A tryptophan at the very end of the chain marks one edge of the binding site on this target, an HD domain-containing protein from Blastocatellia. The rest of the site is a run of hydrophobic side chains on helices and loops, with arginines around the rim. The binder is a helical minibinder of 75 residues. Every structure and outcome here comes from a computer prediction, and none has been tested in an experiment.

Target sequence: MSAKLRERLPIVEDVLGEREAVLSLNLTSYKNHVYRMVNFGLAFGDLSPAEEEKVIIAGCFHDLGIWNDGTFDYLRPSIALAREYLEQIHKPDWSDQISLMIGEHHKLRRHRGDALTEALRRADLVDISLGVIRFGLDPVFVRDVRTRFPNTGFHVGLLRTACSWVLHHPFNPVPVLKW

Starting binder: SLEELIEELREEFLELFEEVEDSEDDEDSRALFVLLLLAALAKDAAENGNKEKADYYYSKWKKAYEEFRERRKRR

In silico complex, binder last:
Amino acid sequence: MSAKLRERLPIVEDVLGEREAVLSLNLTSYKNHVYRMVNFGLAFGDLSPAEEEKVIIAGCFHDLGIWNDGTFDYLRPSIALAREYLEQIHKPDWSDQISLMIGEHHKLRRHRGDALTEALRRADLVDISLGVIRFGLDPVFVRDVRTRFPNTGFHVGLLRTACSWVLHHPFNPVPVLKW
Amino acid sequence: SLEELIEELREEFLELFEEVEDSEDDEDSRALFVLLLLAALAKDAAENGNKEKADYYYSKWKKAYEEFRERRKRR
Repeated sequence: MSAKLRERLPIVEDVLGEREAVLSLNLTSYKNHVYRMVNFGLAFGDLSPAEEEKVIIAGCFHDLGIWNDGTFDYLRPSIALAREYLEQIHKPDWSDQISLMIGEHHKLRRHRGDALTEALRRADLVDISLGVIRFGLDPVFVRDVRTRFPNTGFHVGLLRTACSWVLHHPFNPVPVLKW
Repeated sequence: SLEELIEELREEFLELFEEVEDSEDDEDSRALFVLLLLAALAKDAAENGNKEKADYYYSKWKKAYEEFRERRKRR
């Protein structure tokens, strides 16, 4: 009936734990975002164990290029890190799908063709909107996820900065986002 | 109430989002992004019990929403 809250995922803990030094003060914020993304993404359908693992992996790496490589042109570095991880776990045949999932996650336009890609994209929109947009997810579940994995203030600060920029520059949108 | 304000915003935004989610027009994507940011900030203010900020962001959201609706009617 309702999606099950995933509170501890070994893949998330392993991937982000190995990058504790790079993430530094942002570790809790990014890990919470990853857990929220994954919980929402897994809730959009009945997924096989392999599909769940793909959502979890893509969630771990989707924004990692921001912190690992220090750039807001982050998609290529994030995809590169994910491909390296997939080689390490002997699943290189997942690379194209996970690259697509990462490459499309930030877009506002619906993705057609890959259900996991669309699920992760919708998950990110649920999270960025603080649950204003839910795409049919149970509002109690969304609240439970957000309560268990709260924002640490960093994401709202980014939202305020982006909003201020857009309101003062209506024809020059936030440079970090490419439509 | 603040919850009612956010729920009203959510209902209007979801309806709009479903209408334009498939649009190939970059202007629609930009408008959705502005609305998304304002909605999130209104939600954050409401969750913190900050009525003044919630009303402020809701007002900005509603204005942007109406401007977007007007622009689409002319197409």

In the starting model, the binder's second helix lays Phe33, Val34, Leu36, Leu37 and Leu41 along the hydrophobic surface, while its first helix adds Phe13 and Phe17 near the target's Ile133. Acidic binder residues at both ends of the second helix pair with target arginines. Each round makes a mutation in the current lead, which at first is the starting design.

In round 1, V34I scores about level with the current lead and is not kept. The binder's Val34, in the second helix, rests against the target's Val166, and isoleucine does the same. The extra carbon fits but finds no new partner.

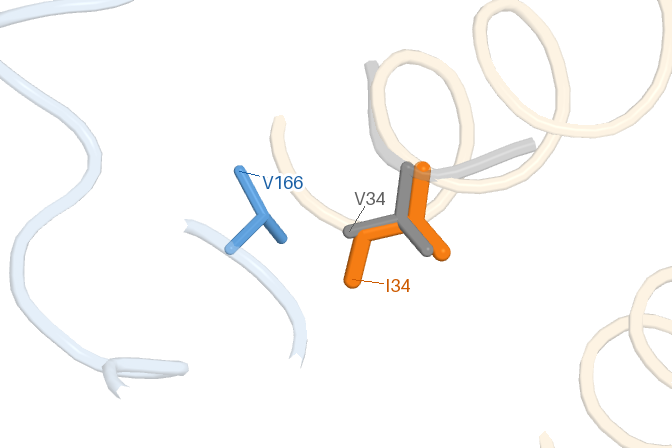
V34I beside the target's Val166, with the old side chain in gray, the new one in orange and target residues in blue. Dashes in these pictures mark polar contacts in a single prediction; a bond that most other predictions lack is treated as absent in the text.

Round 2 tries R30E, which scores below the current lead and is dropped. Arg30, early in the second helix, lies against the target's terminal Trp179, whereas glutamate touches Pro173 instead. A long, positively charged side chain suits the face of an aromatic ring, so losing that pairing probably accounts for the drop.

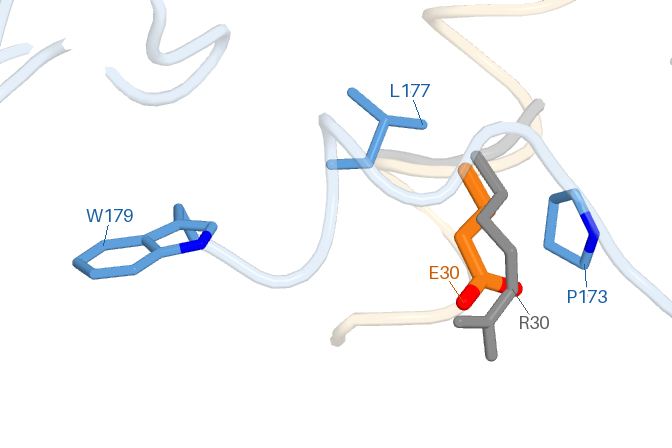
R30E with the target's Pro173, Leu177 and Trp179.

L37I, in round 3, scores much the same as the current lead and is set aside. Leu37, midway along the second helix, contacts the target's Ala162 and Cys163. Isoleucine keeps Cys163 and trades Ala162 for Leu159, apparently an even exchange of hydrophobic contacts.

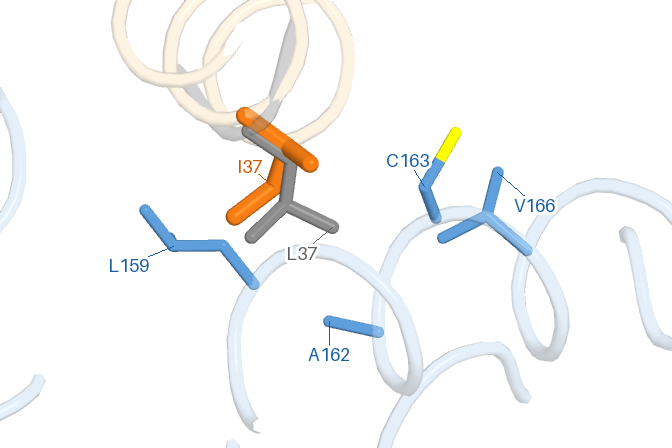
L37I among the target's Leu159, Ala162, Cys163 and Val166.

Round 4 brings L9N, which scores below the current lead and is discarded. Leu9, in the first helix, only grazes the target's Val132, and asparagine makes no lasting contact. So small a direct change explains little. Asparagine is polar and a poor helix former, so the cost may lie in the binder's own fold.

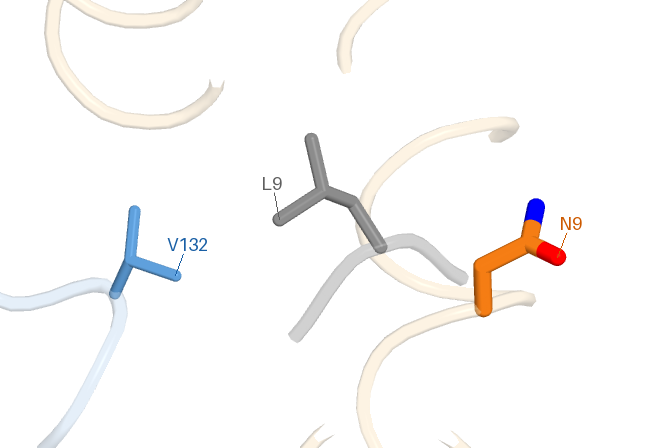
L9N near the target's Val132.

In round 5, S29W scores below the current lead and is not carried forward. Ser29, in the second helix, is only just within reach of the target's Leu108, Arg109 and Trp179, and tryptophan presses against all three. Elsewhere, the binder's Phe17 leaves the target's Phe135, and its Glu21 loses a backbone hydrogen bond to the target's Arg110. The large double ring may fill this space at the expense of the surrounding fit.

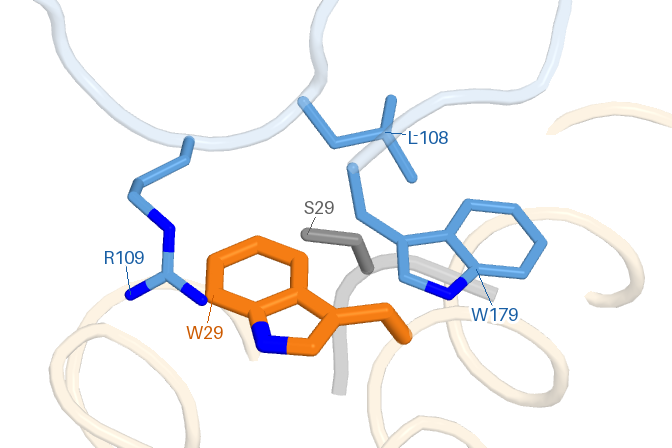
S29W with the target's Leu108, Arg109 and Trp179.

Round 6 tests L36I, which scores on a par with the current lead and is not adopted. Leu36, in the second helix, sits on the target's Ile128 and Ser129. Isoleucine keeps Ser129 and reaches Ile133 in place of Ile128, swapping one aliphatic partner for another.

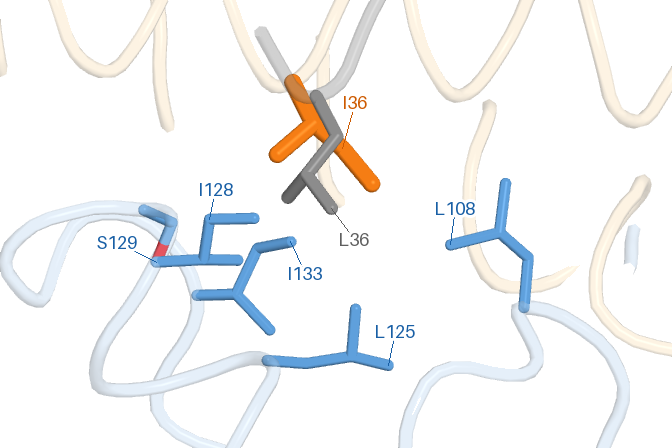
L36I with the target's Leu108, Leu125, Ile128, Ser129 and Ile133.

With F33M in round 7, the design scores about even with the current lead, which stays. Phe33, in the second helix, meets the target's Leu108, Leu177 and Trp179. Methionine holds both leucines but gives up the tryptophan, suggesting that a flexible hydrophobic chain can stand in for the ring.

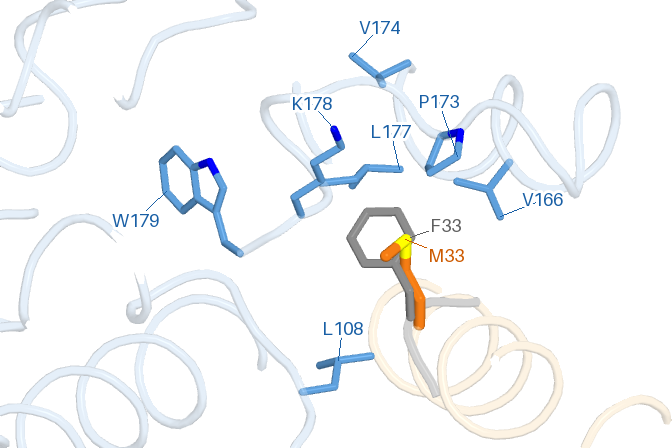
F33M with nearby target residues, including Leu108, Leu177 and Trp179.

Round 8 makes E47Q, which scores below the current lead and is dropped. Glu47, at the far end of the second helix, forms a salt bridge with the target's Arg146, which glutamine hardly reaches. The two side chains are nearly the same size, so the missing charge is the likely cause. The neighboring bridge from the binder's Asp44 to the target's Arg160 also disappears, though F33M loses that one without penalty.

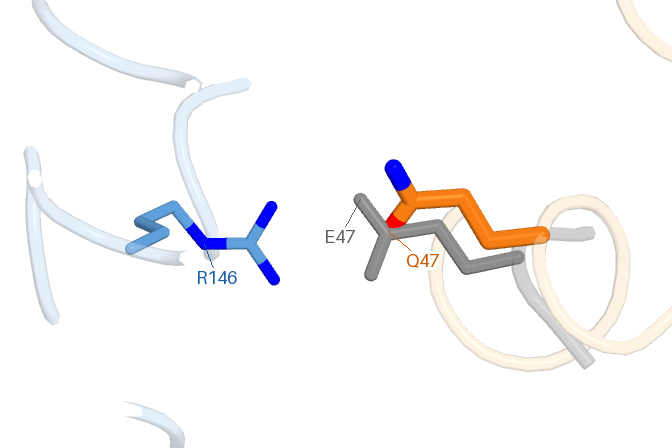
E47Q beside the target's Arg146.

E7A, in round 9, scores roughly the same as the current lead and is left out. Glu7, in the first helix, only brushes the target's Arg134, and alanine has no stable contact. An acid that forms no steady salt bridge seems to contribute little.

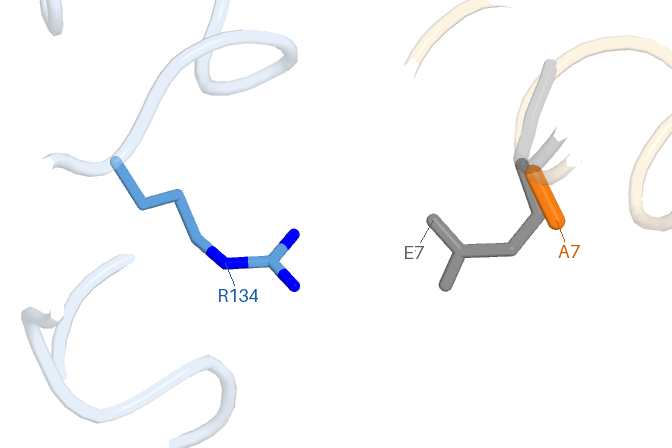
E7A near the target's Arg134.

In round 10, A39M scores above the current lead and takes its place. Ala39, in the second helix, scarcely reaches the target's Val132, while methionine settles against both Val132 and Ile133. Its long, flexible side chain plausibly covers hydrophobic loop surface that alanine is too short to bury. The gain comes even though the binder's Phe17 slips off the target's Leu125 and Ile133.

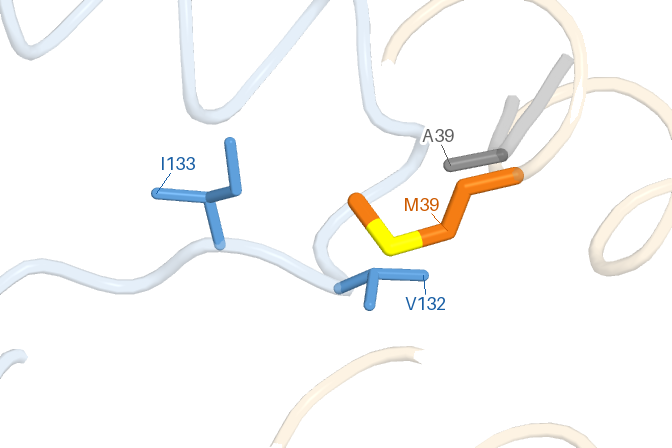
A39M with the target's Val132 and Ile133.

Round 11 adds S29Y, which scores above the current lead and is carried forward with A39M. In the Met39 design, Ser29 contacts only the target's Trp179, and tyrosine extends this to Leu108 and Arg109. The binder's Asp26 also gains a salt bridge to Arg109, and its Phe17 returns to the target's Leu125. Tryptophan reaches the same three residues in round 5 yet scores lower, so the slimmer ring may simply fit better. The two mutations are made in different leads, however, so size is not the only difference.

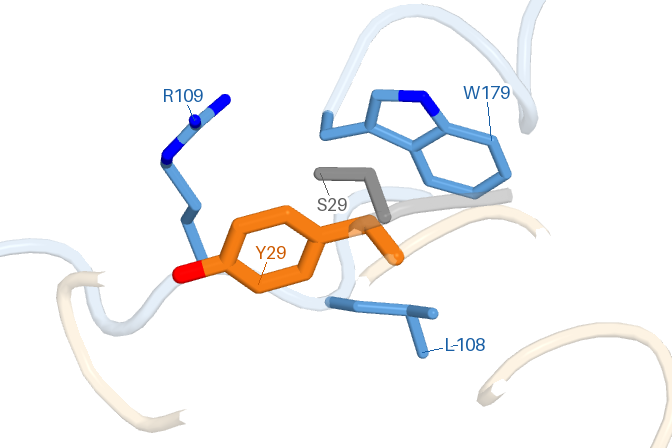
S29Y with the target's Leu108, Arg109 and Trp179.

R10W, in round 12, scores far below the current lead and is discarded. Arg10, in the first helix, hydrogen bonds to the backbone of the target's Val132 and lies against Val132 and Arg134, despite sharing the latter's charge. Tryptophan loses the hydrogen bond and Arg134, and contacts Val132 and Ser129. A rigid, bulky ring may crowd this loop, though the contacts alone do not account for so large a fall.

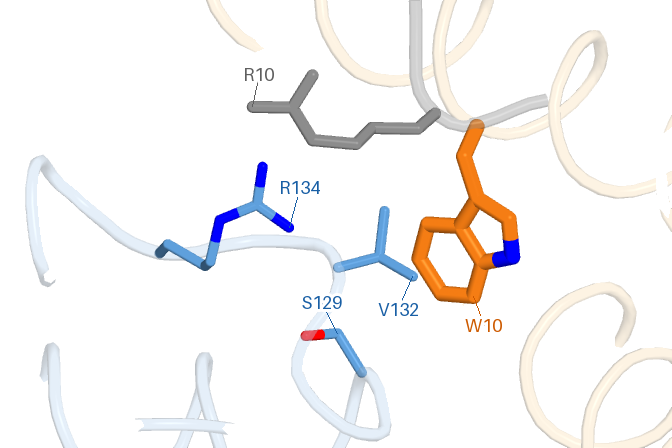
R10W with the target's Ser129, Val132 and Arg134.

Round 13 tries R10E, which scores about level with the current lead, so arginine stays. Glutamate keeps only the Val132 contact, removing the charge repulsion but forming no salt bridge with the target's Arg134. It also lacks the backbone hydrogen bond, which suggests that tryptophan's penalty comes from its bulk rather than from losing that bond.

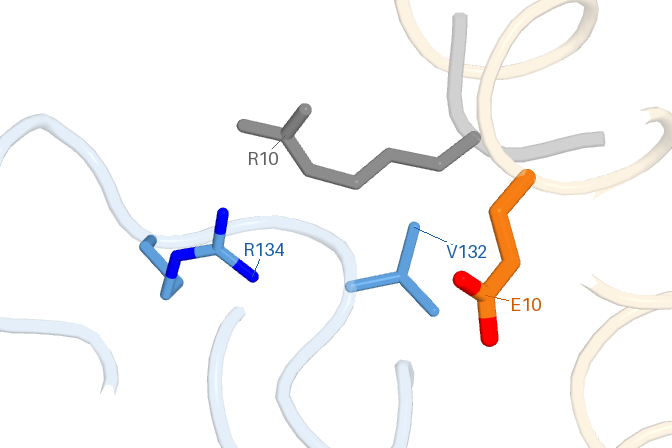
R10E with the target's Val132 and Arg134.

In round 14, E21Q scores much like the current lead and is not kept. Glu21, in the loop between the first two helices, forms salt bridges with the target's Arg110 and Arg112. Glutamine instead lies against Arg110 and hydrogen bonds to the backbone of Leu108 and Arg110. These contacts may make up for the lost charge, a compensation not seen at position 47.

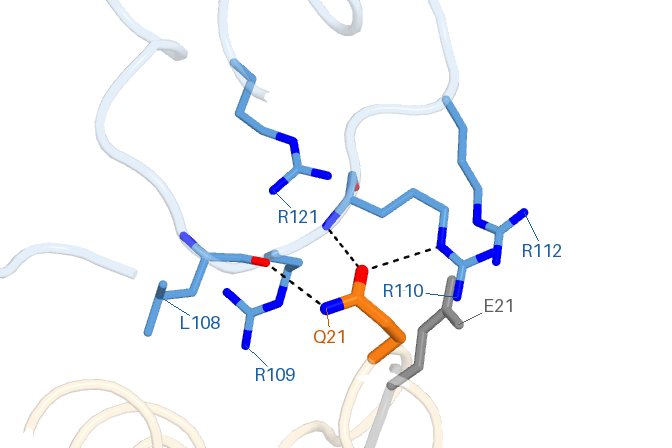
E21Q with the target's Leu108, Arg109, Arg110, Arg112 and Arg121.

Round 15 applies L36I to the design carrying Tyr29 and Met39, where it scores about even with the current lead and is passed over. The side chain moves from the target's Ile128 and Ser129 to Leu108 and Ile133. As in round 6, either isomer seems able to find hydrophobic partners.

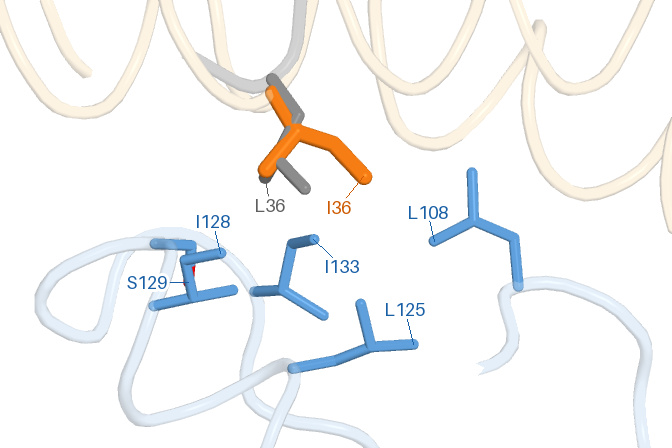
L36I with the target's Leu108, Leu125, Ile128, Ser129 and Ile133.

R10Q, in round 16, scores on a par with the current lead and is not adopted. Like glutamate, glutamine keeps the target's Val132 but loses Arg134 and the backbone hydrogen bond. Positive, negative and neutral side chains fare alike here, so a slender, flexible shape appears to matter more than charge.

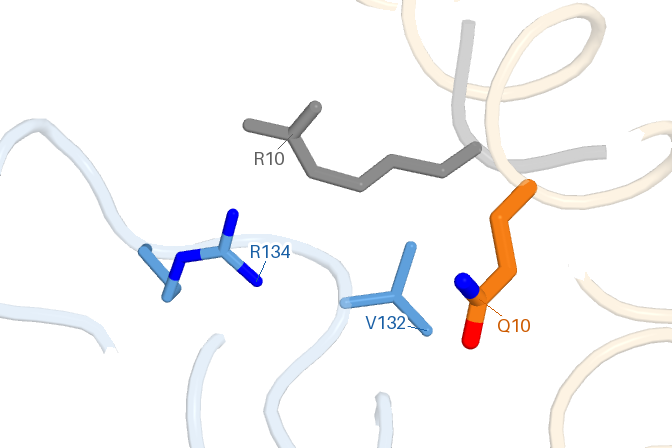
R10Q with the target's Val132 and Arg134.

The best design overall is S29Y+A39M, which scores above the starting design and has a confidently predicted interface.

Final binder: SLEELIEELREEFLELFEEVEDSEDDEDYRALFVLLLLMALAKDAAENGNKEKADYYYSKWKKAYEEFRERRKRR

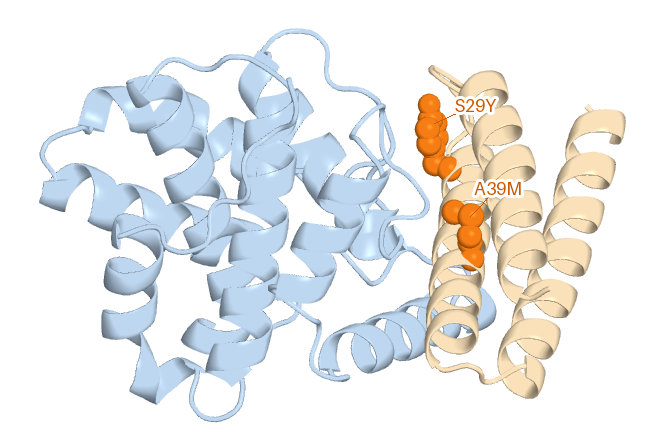
The final complex, with the target in pale blue, the binder in pale orange and the side chains of S29Y+A39M as orange spheres.

Against this target, the predictions favor a helix with a continuous hydrophobic face. Binder positions 33, 34, 36, 37 and 41 carry that face, supported by Phe13 and Phe17 from the first helix, and conservative swaps at 33, 34, 36 and 37 change little. The gains come from filling space beside it, with methionine at 39 against the target's Val132 and Ile133, and tyrosine at 29 against Leu108, Arg109 and Trp179.

At the rim, the models prefer glutamate at binder position 47 for the target's Arg146, and arginine over glutamate at 30. Charge looks dispensable at 7, 10 and 21, provided position 10 stays slender. The changes to avoid for predicted binding are tryptophan at 10 above all, along with tryptophan at 29, glutamate at 30, glutamine at 47 and asparagine in place of Leu9.